# Designing a minibinder for the lipoprotein Blc

The surface covered here belongs to the outer membrane lipoprotein Blc from Alphaproteobacteria. It spans a hydrophobic helix, several loops rich in aromatic residues, and neighbouring strands bearing charged side chains. The binder has 80 residues, with three helices and a tail. Nothing here is measured: all structures and effects on binding are a model's predictions.

Target sequence: MGLTNACNVDDEKEIAEMNLKRTIGLFAALVLLSACAGKSIDAIPVSDFNSQRYLGKWYEIARLDHSFERGLSNVTASYAKRSDGQIKVVNRGFDDEADRFKQATGRAKFADDPSSGKLRVSFFGPFFGDYIIFGLSDDYRHAYVSGGNDKYLWLLSRSRSVPPSVRRDFIKRANALGYDTGALIWVDQSRTE

Starting binder: DDDDDDELIELIKKIIMILKILKYLEENPHKYSPQTLEAFFDIVALAAQDPKISAADFKEFLKRAKKYSGNYDLFNDDDQ

The predicted pose of the binder on its target:
């Protein structure tokens, strides 16, 4: 699936100039962007969320495939408090094709109420995406996270594996939200570094 | 002369910025890894559907994308 509608405009200016070719490209781009963005998922964030207890390292046990993590194994997410009150996010994973670990650093902030498990996360530029914790064990060892649409779903754990009961509960609750859990990648966590 | 034209103008500015970003990415496929390029398209697609994101935000995205050429790291590690 390559790019099918390449418009080659060599001389680009900041001037907002519309012509027929750009108008057609604009409409096609909007259609393509809508198809790529996925279907909205209405995950209900946990209440009484204690962000201090959520900090530290989490292993990614499962995910739905998406461009940010494609081909990665041994994925971890680490959260630490920043001096500005936001949360520093470090996602690290082993890139099988490149045969080395890679990482991305981002930041998270609360969507509104810091006692709600709804955050906003950014790894590039001014854009923030949803990070909705819709399941969280009382001991903060297992977390179910939605990115707000049907392409972004994670099972996180303090350990490299989860009990079968946690796996079953995650699948059940994700299915109820509308996720295709048959497409889950169960992440290889066997490599230590 | 209609004030409703201001809202249309802002929407047009946003769409034009999105198209500029898409054009830039299509014209510079070798500047980034395939994985980074795919991630950039996904970021723009998600942002385009968020009504809270302005044309100025898309302009800033393009500026930052041009600055970070050739690296898999999607963000500046010096985010202090």
């Amino acid at each position: 699936m390559g790019l099918t509608n390449a418009c080659n405009v060599d001389d680009e200016k900041e001037i907002a100039e519309m012509n027929l070719k750009r108008t057609i490209g604009l409409f096609a781009a909007l259609v393509l962007l809508s198809a790529c963005a996925g279907k909205s998922i209405d995950a209900i964030p946990v209440s009484d969320f204690n962000s201090q207890r959520y900090l530290g390292k989490w292993y990614e046990i499962a995910r739905l495939d998406h461009s940010f993590e494609r081909g990665l194994s041994n994925v971890t997410a680490s959260y630490a408090k920043r001096s500005d009150g936001q949360i520093k996010v470090v996602n690290r994973g082993f890139d099988d094709e490149a045969d080395r670990f890679k990482q991305a650093t981002g930041r998270a902030k609360f969507a509104d109420d810091p006692s709600s498990g709804k955050l906003r996360v950014s790894f590039f530029g001014p854009f923030f995406g949803d990070y909705i914790i819709f399941g969280l064990s009382d001991d903060y060892r297992h977390a179910y996270v939605s990115g707000g649409n049907d392409k972004y779903l994670w099972l996180l754990s303090r350990s490299r594996s989860v009990p079968p009961s946690v796996r079953r509960d995650f699948i059940k609750r994700a299915n109820a939200l509308g996720y295709d859990t048959g497409a889950l990648i169960w992440v290889d966590q066997s490599r230590t570094e | 002369d209609d004030d409703d034209d201001d809202e249309l103008i802002e929407l047009i500015k946003k769409i034009i910025m999105i198209l500029k970003i898409l054009k830039y990415l299509e014209e510079n496929p070798h500047k980034y890894s395939p994985q980074t390029l795919e991630a950039f398209f996904d970021i723009v697609a998600l942002a385009a559907q968020d009504p809270k994101i302005s044309a100025a935000d898309f302009k800033e995205f393009l500026k930052r994308a041009k600055k970070y050429s050739g690296n898999y790291d999607l963000f500046n590690d010096d985010d202090q």

Each design makes two binder substitutions in the working design, the best so far, so neither alone can take the credit or blame.

## The second helix and the tail

What happens on changing leucine 46 to glutamate in the second helix and phenylalanine 75 to tryptophan in the tail?

Result: The design scores above the start and becomes the working design. Leu46 packed on the target's Ala37 and Tyr152; glutamate keeps Tyr152 and hydrogen-bonds to Asn149. Phe75 lay against target Thr105, Phe123 and Phe124. In a shifted pose, Trp75 instead meets Phe68, Leu72, Asn91, Arg92 and Lys102 through Ala104, and hydrogen-bonds to the Phe68 backbone. Its larger ring, with an NH donor, plausibly suits this partly polar site. Binder Asp73 also gains a salt bridge to target Lys102.

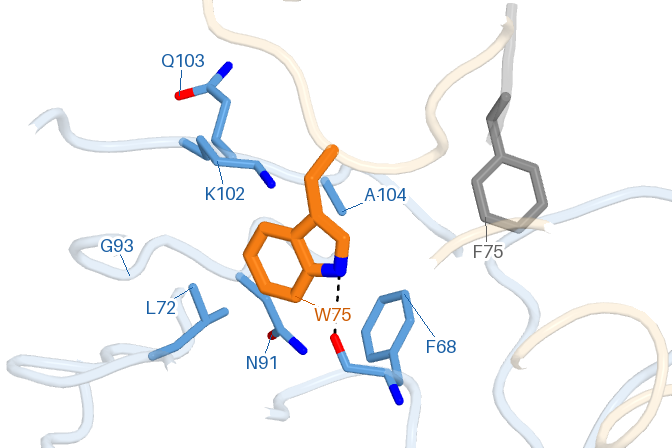
Phenylalanine 75 (gray, old binder laid onto the new pose) to tryptophan (orange), with target residues including Phe68, Leu72 and Gln103 in blue. Dashes in these pictures mark polar contacts in a single prediction; the discussion ignores those that don't recur across predictions.

How does the binder take glutamine 49 to alanine in the second helix, with tyrosine 72 to phenylalanine in the tail?

Result: It is predicted to bind far more weakly. Gln49 rested on target Ala37, and Tyr72 on target Phe124. The variant has no reliable placement, leaving open whether the shortened side chain or the missing hydroxyl matters.

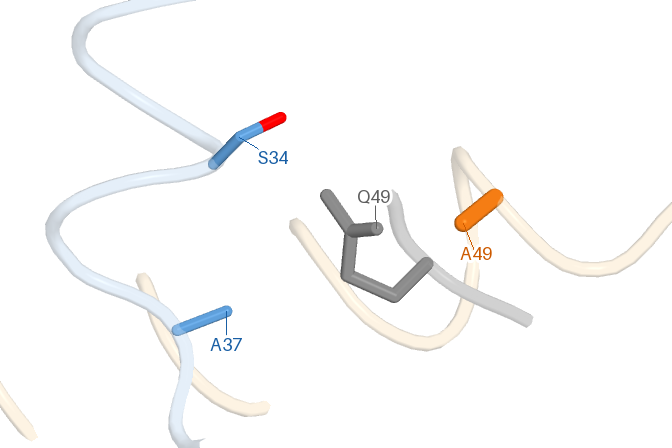
Glutamine 49 to alanine, overlaid on the earlier pose near target Ser34 and Ala37.

## Around the target's helix and aromatic loops

What about leucine 19 to isoleucine in the first helix, with isoleucine 53 to methionine in the loop after the second?

Result: The design scores far below the working design. Leu19 packed against the target helix at Leu26 and Ala29, and Ile53 against target Phe127. Both replacements remain hydrophobic, yet the model cannot dock the variant with confidence, so side-chain shape may matter.

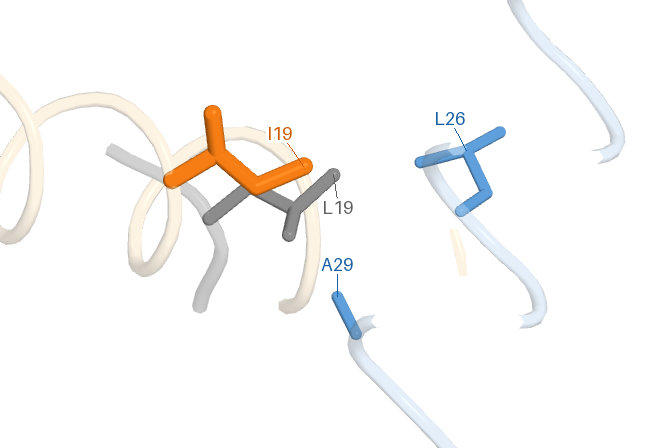
Leucine 19 to isoleucine, overlaid on the earlier pose beside target Leu26 and Ala29.

How do glutamate 38 to leucine in the second helix and phenylalanine 61 to leucine in the third fare?

Result: This is a much poorer predicted binder, with no dependable pose. Glu38 touched target Ser67 and formed a salt bridge with Arg70, while Phe61 nestled against target Phe124, Pro126 and Phe127. Leucine supplies neither the charge nor the flat ring.

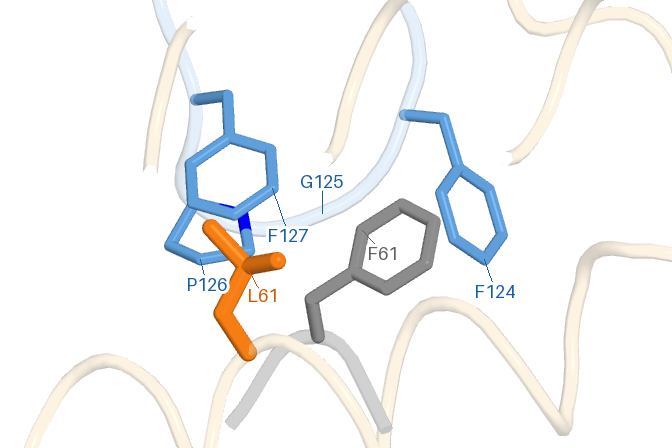
Phenylalanine 61 to leucine, overlaid on the earlier pose at target Phe124 through Phe127.

What if phenylalanine 61 to tyrosine comes with glutamine 80 to serine at the tail's tip?

Result: The pair is predicted to be strongly deleterious. Gln80 only grazed target Gln103, making the well-packed Phe61 the likelier cause. A hydroxyl may fit poorly among the target's nonpolar rings, though the variant's pose is too uncertain to tell.

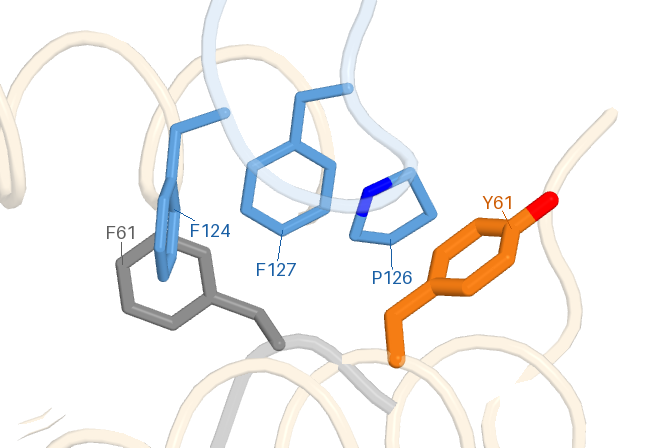
Phenylalanine 61 to tyrosine, overlaid on the earlier pose beside target Phe124, Pro126 and Phe127.

## Facing the Ser67 loop and the strands

What follows from alanine 39 to isoleucine in the second helix and aspartate 78 to glutamate in the tail?

Result: The design is superior by the score, and both substitutions carry forward. Ala39 scarcely reached target Ser67, whereas isoleucine packs on Ser67 and Phe68. Asp78 had no stable partner, but glutamate, one carbon longer, forms a salt bridge with target Arg92. Extra reach may help at either site.

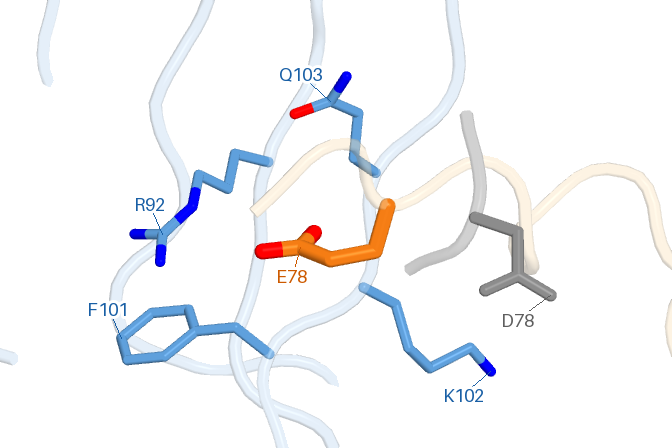
Aspartate 78 to glutamate, with target Arg92, Phe101, Lys102 and Gln103.

How do glutamate 38 to methionine and, in the third helix, arginine 64 to methionine compare?

Result: The pair is predicted to be neutral and is not kept. Met38 gives up the salt bridge to target Arg70 and only brushes Ser67. Met64 retains target Phe124 and Gly125, loses Pro126, and removes a positive charge near Arg107. Relieved repulsion may offset the losses, or neither charge may matter much.

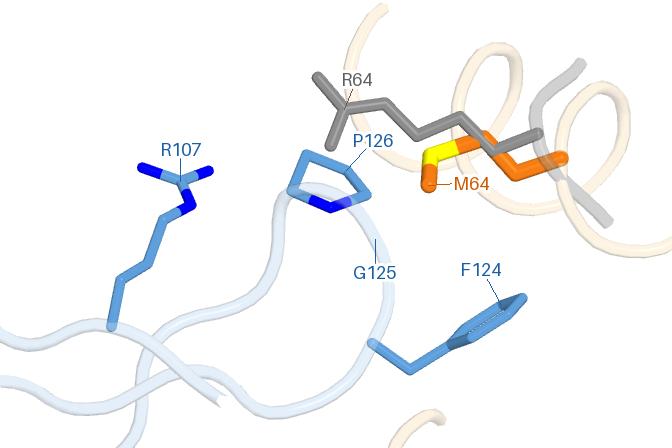
Arginine 64 to methionine, with target Arg107, Phe124, Gly125 and Pro126.

What comes of aspartate 42 to glutamine in the second helix and aspartate 77 to tyrosine in the tail?

Result: Predicted binding is much weaker. Asp42 hydrogen-bonded to target Ser67; glutamine packs on Phe68 instead. Asp77 lightly touched target Gln103, and tyrosine finds no lasting contact. The pose shifts, and binder Ile15 and Leu19 lose their packing on the target helix, which may explain the drop.

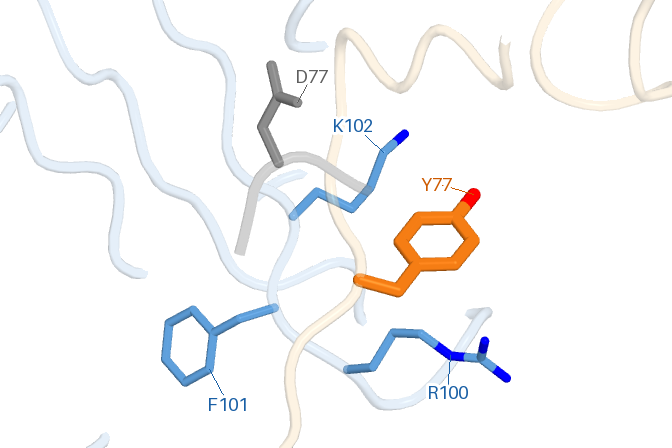
Aspartate 77 to tyrosine near target Arg100, Phe101 and Lys102, with the old binder laid onto the new pose.

Within the second helix, what do glutamate 38 to aspartate and phenylalanine 40 to tyrosine do?

Result: The design is far inferior by the score. The shorter Asp38 hardly reaches target Ser67 or Arg70, while Tyr40 packs on target Phe124 as phenylalanine did. The Arg70 salt bridge also disappeared with Met38, without a net penalty, so the new hydroxyl or aspartate's poor helix-forming tendency may be responsible.

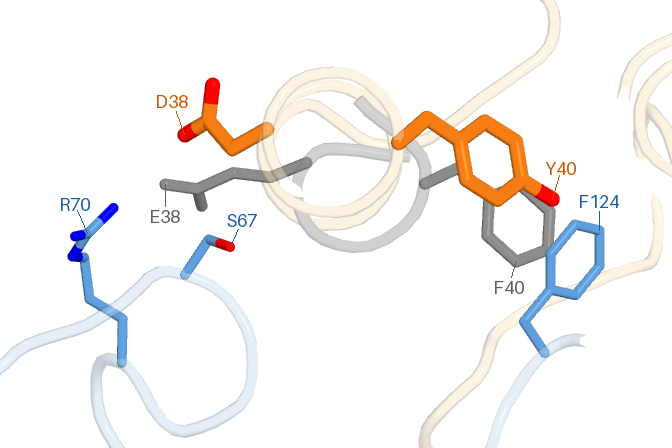
Glutamate 38 to aspartate and phenylalanine 40 to tyrosine, with target Ser67, Arg70 and Phe124.

And isoleucine 39 to serine together with phenylalanine 61 to methionine?

Result: The pair is predicted to be deleterious. Ser39 trades packing on target Ser67 and Phe68 for a hydrogen bond to Ser67. Met61 keeps target Phe124 and Phe127 but loses Pro126, as does binder Arg64. One hydrogen bond probably cannot repay the lost nonpolar contact.

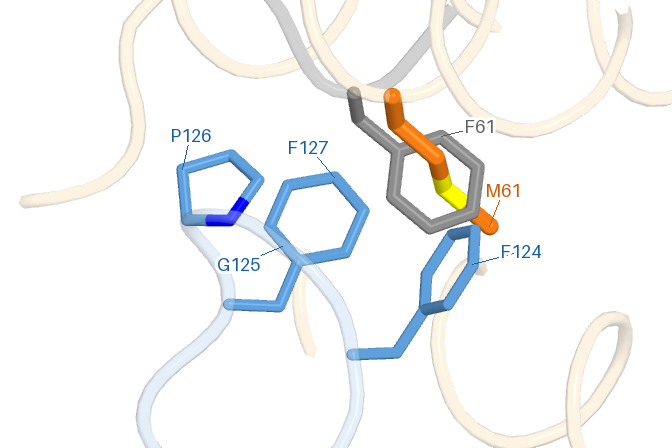
Phenylalanine 61 to methionine, beside target Phe124 through Phe127.

What is the effect of glutamine 35 to arginine in the second helix and aspartate 57 to glutamine in the third?

Result: This is a better predicted binder and becomes the working design. Gln35 hydrogen-bonded to target Lys102 and the backbone of Ser67 and Phe68. Arginine instead forms a salt bridge with Asp95, despite lying near the positive Lys102. Asp57 packed on target Phe127, while glutamine only skims Pro126 and Phe127. Binder Arg64 loses Pro126 and its proximity to Arg107. The new ion pair, or one less charge beside a nonpolar loop, could account for the gain.

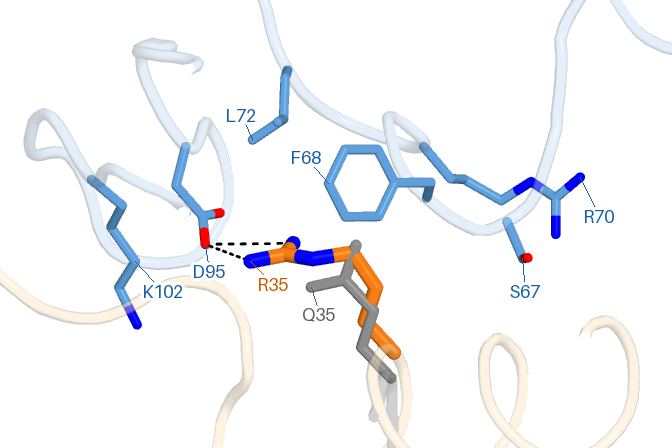
Glutamine 35 to arginine, with target residues including Ser67, Phe68, Asp95 and Lys102.

How does isoleucine 39 to methionine fare with aspartate 50 to leucine, just past the second helix?

Result: The design falls far below the working design in score, and its placement is unresolved. Ile39 packed on target Ser67 and Phe68, while Asp50 made only glancing contact with target Arg120. Flexible methionine may fill the site less well, or the binder's loop may need its aspartate.

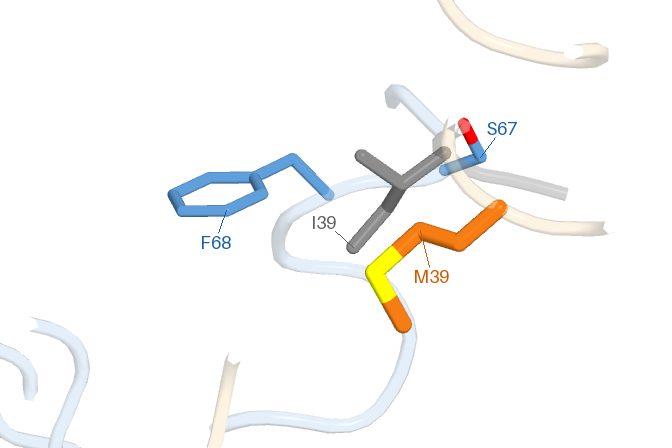
Isoleucine 39 to methionine, beside target Ser67 and Phe68.

## The outer helices and the tail

What do isoleucine 16 to lysine in the first helix and leucine 74 to isoleucine in the tail bring?

Result: The binder is predicted to bind much more weakly. Position 16 has no consistent target contact before or after. Ile74 keeps leucine's contact with target Phe124 and adds Phe68, but the pose moves, and binder Ala47, Ile53 and Phe58 all lose target Phe127. That loss probably outweighs the gain.

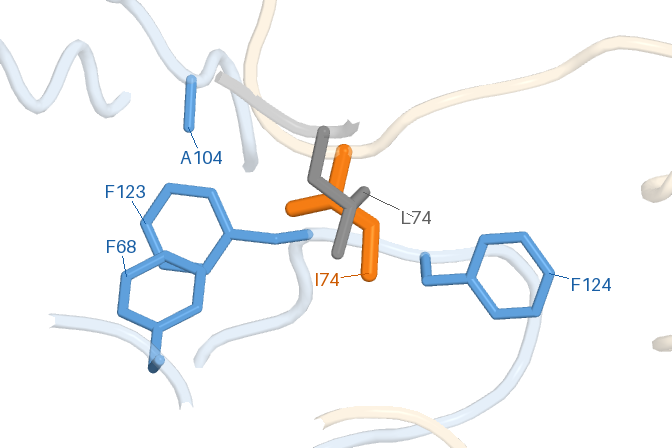
Leucine 74 to isoleucine, among target Phe68, Ala104, Phe123 and Phe124.

What about isoleucine 15 to threonine in the first helix and asparagine 76 to lysine in the tail?

Result: The design scores about level with the working design, which stays. Thr15 preserves the packing on target Leu26 and Leu30. Lys76 keeps the hydrogen bond to target Gln103, which joins the two backbones and so need not depend on the side chain.

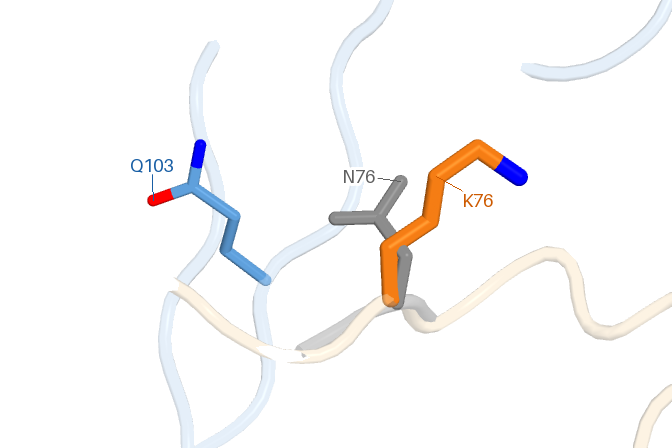
Asparagine 76 to lysine, beside target Gln103.

How does the binder respond to glutamate 60 to phenylalanine in the third helix and aspartate 77 to tryptophan?

Result: It is a far poorer predicted binder, and no trustworthy complex emerges. Glu60 lay against target Pro126, and in the working design Asp77 forms a salt bridge with target Arg100. Bulky rings remove both charges and may not fit.

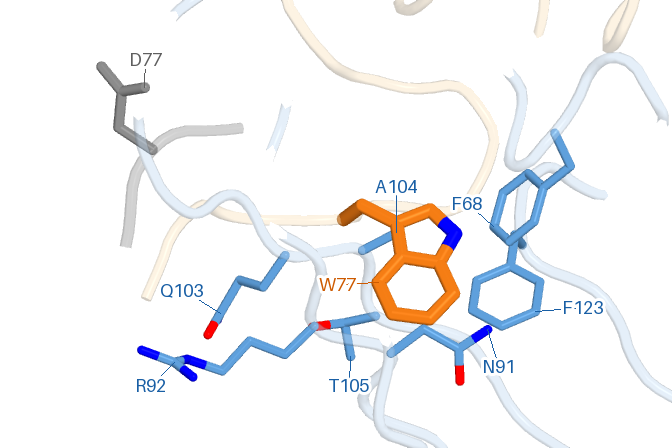
Aspartate 77 to tryptophan, overlaid on the earlier pose, with target residues including Phe68, Arg92 and Gln103.

## What this target wants

The best design carries Arg35, Ile39, Glu46, Gln57, Trp75 and Glu78. It scores far above the start, and its interface is predicted with confidence.

Final binder: DDDDDDELIELIKKIIMILKILKYLEENPHKYSPRTLEIFFDIVAEAAQDPKISAAQFKEFLKRAKKYSGNYDLWNDEDQ

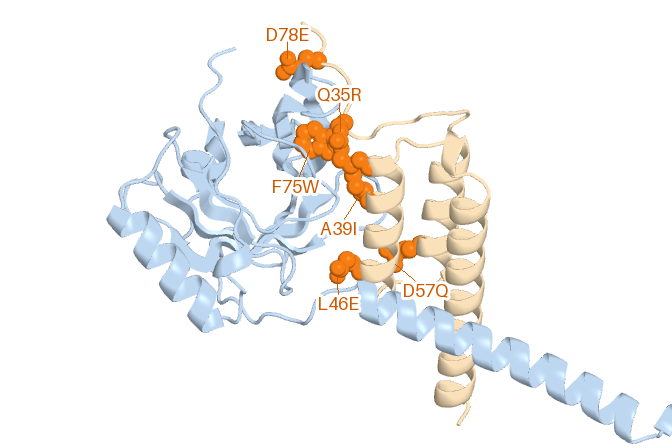
The final complex, with the target pale blue, the binder pale orange and side chains that differ from the start as orange spheres.

The predictions favor nonpolar packing around the target's Phe124, Pro126 and Phe127, supplied by binder Phe40, Ile43, Ala47, Ile53, Phe58, Phe61 and Leu74. They also favor branched Ile39 against target Phe68, a broad tryptophan at binder position 75 against the strands, and Leu19 on the target helix.

Around this core, they favor polar side chains that reach a partner: binder Arg35 to target Asp95, Asp42 to Ser67 and Lys151, Glu46 to Asn149, and the acidic tail residues 73, 77 and 78 to Lys102, Arg100 and Arg92. Binder positions 15, 64 and 76 appear more tolerant.

With the caution that every substitution came paired, the predictions argue against replacing binder Phe61, adding hydroxyls to the aromatic core, putting large rings at position 77, or accepting a new contact that pulls the binder off the target's Phe127 or its helix.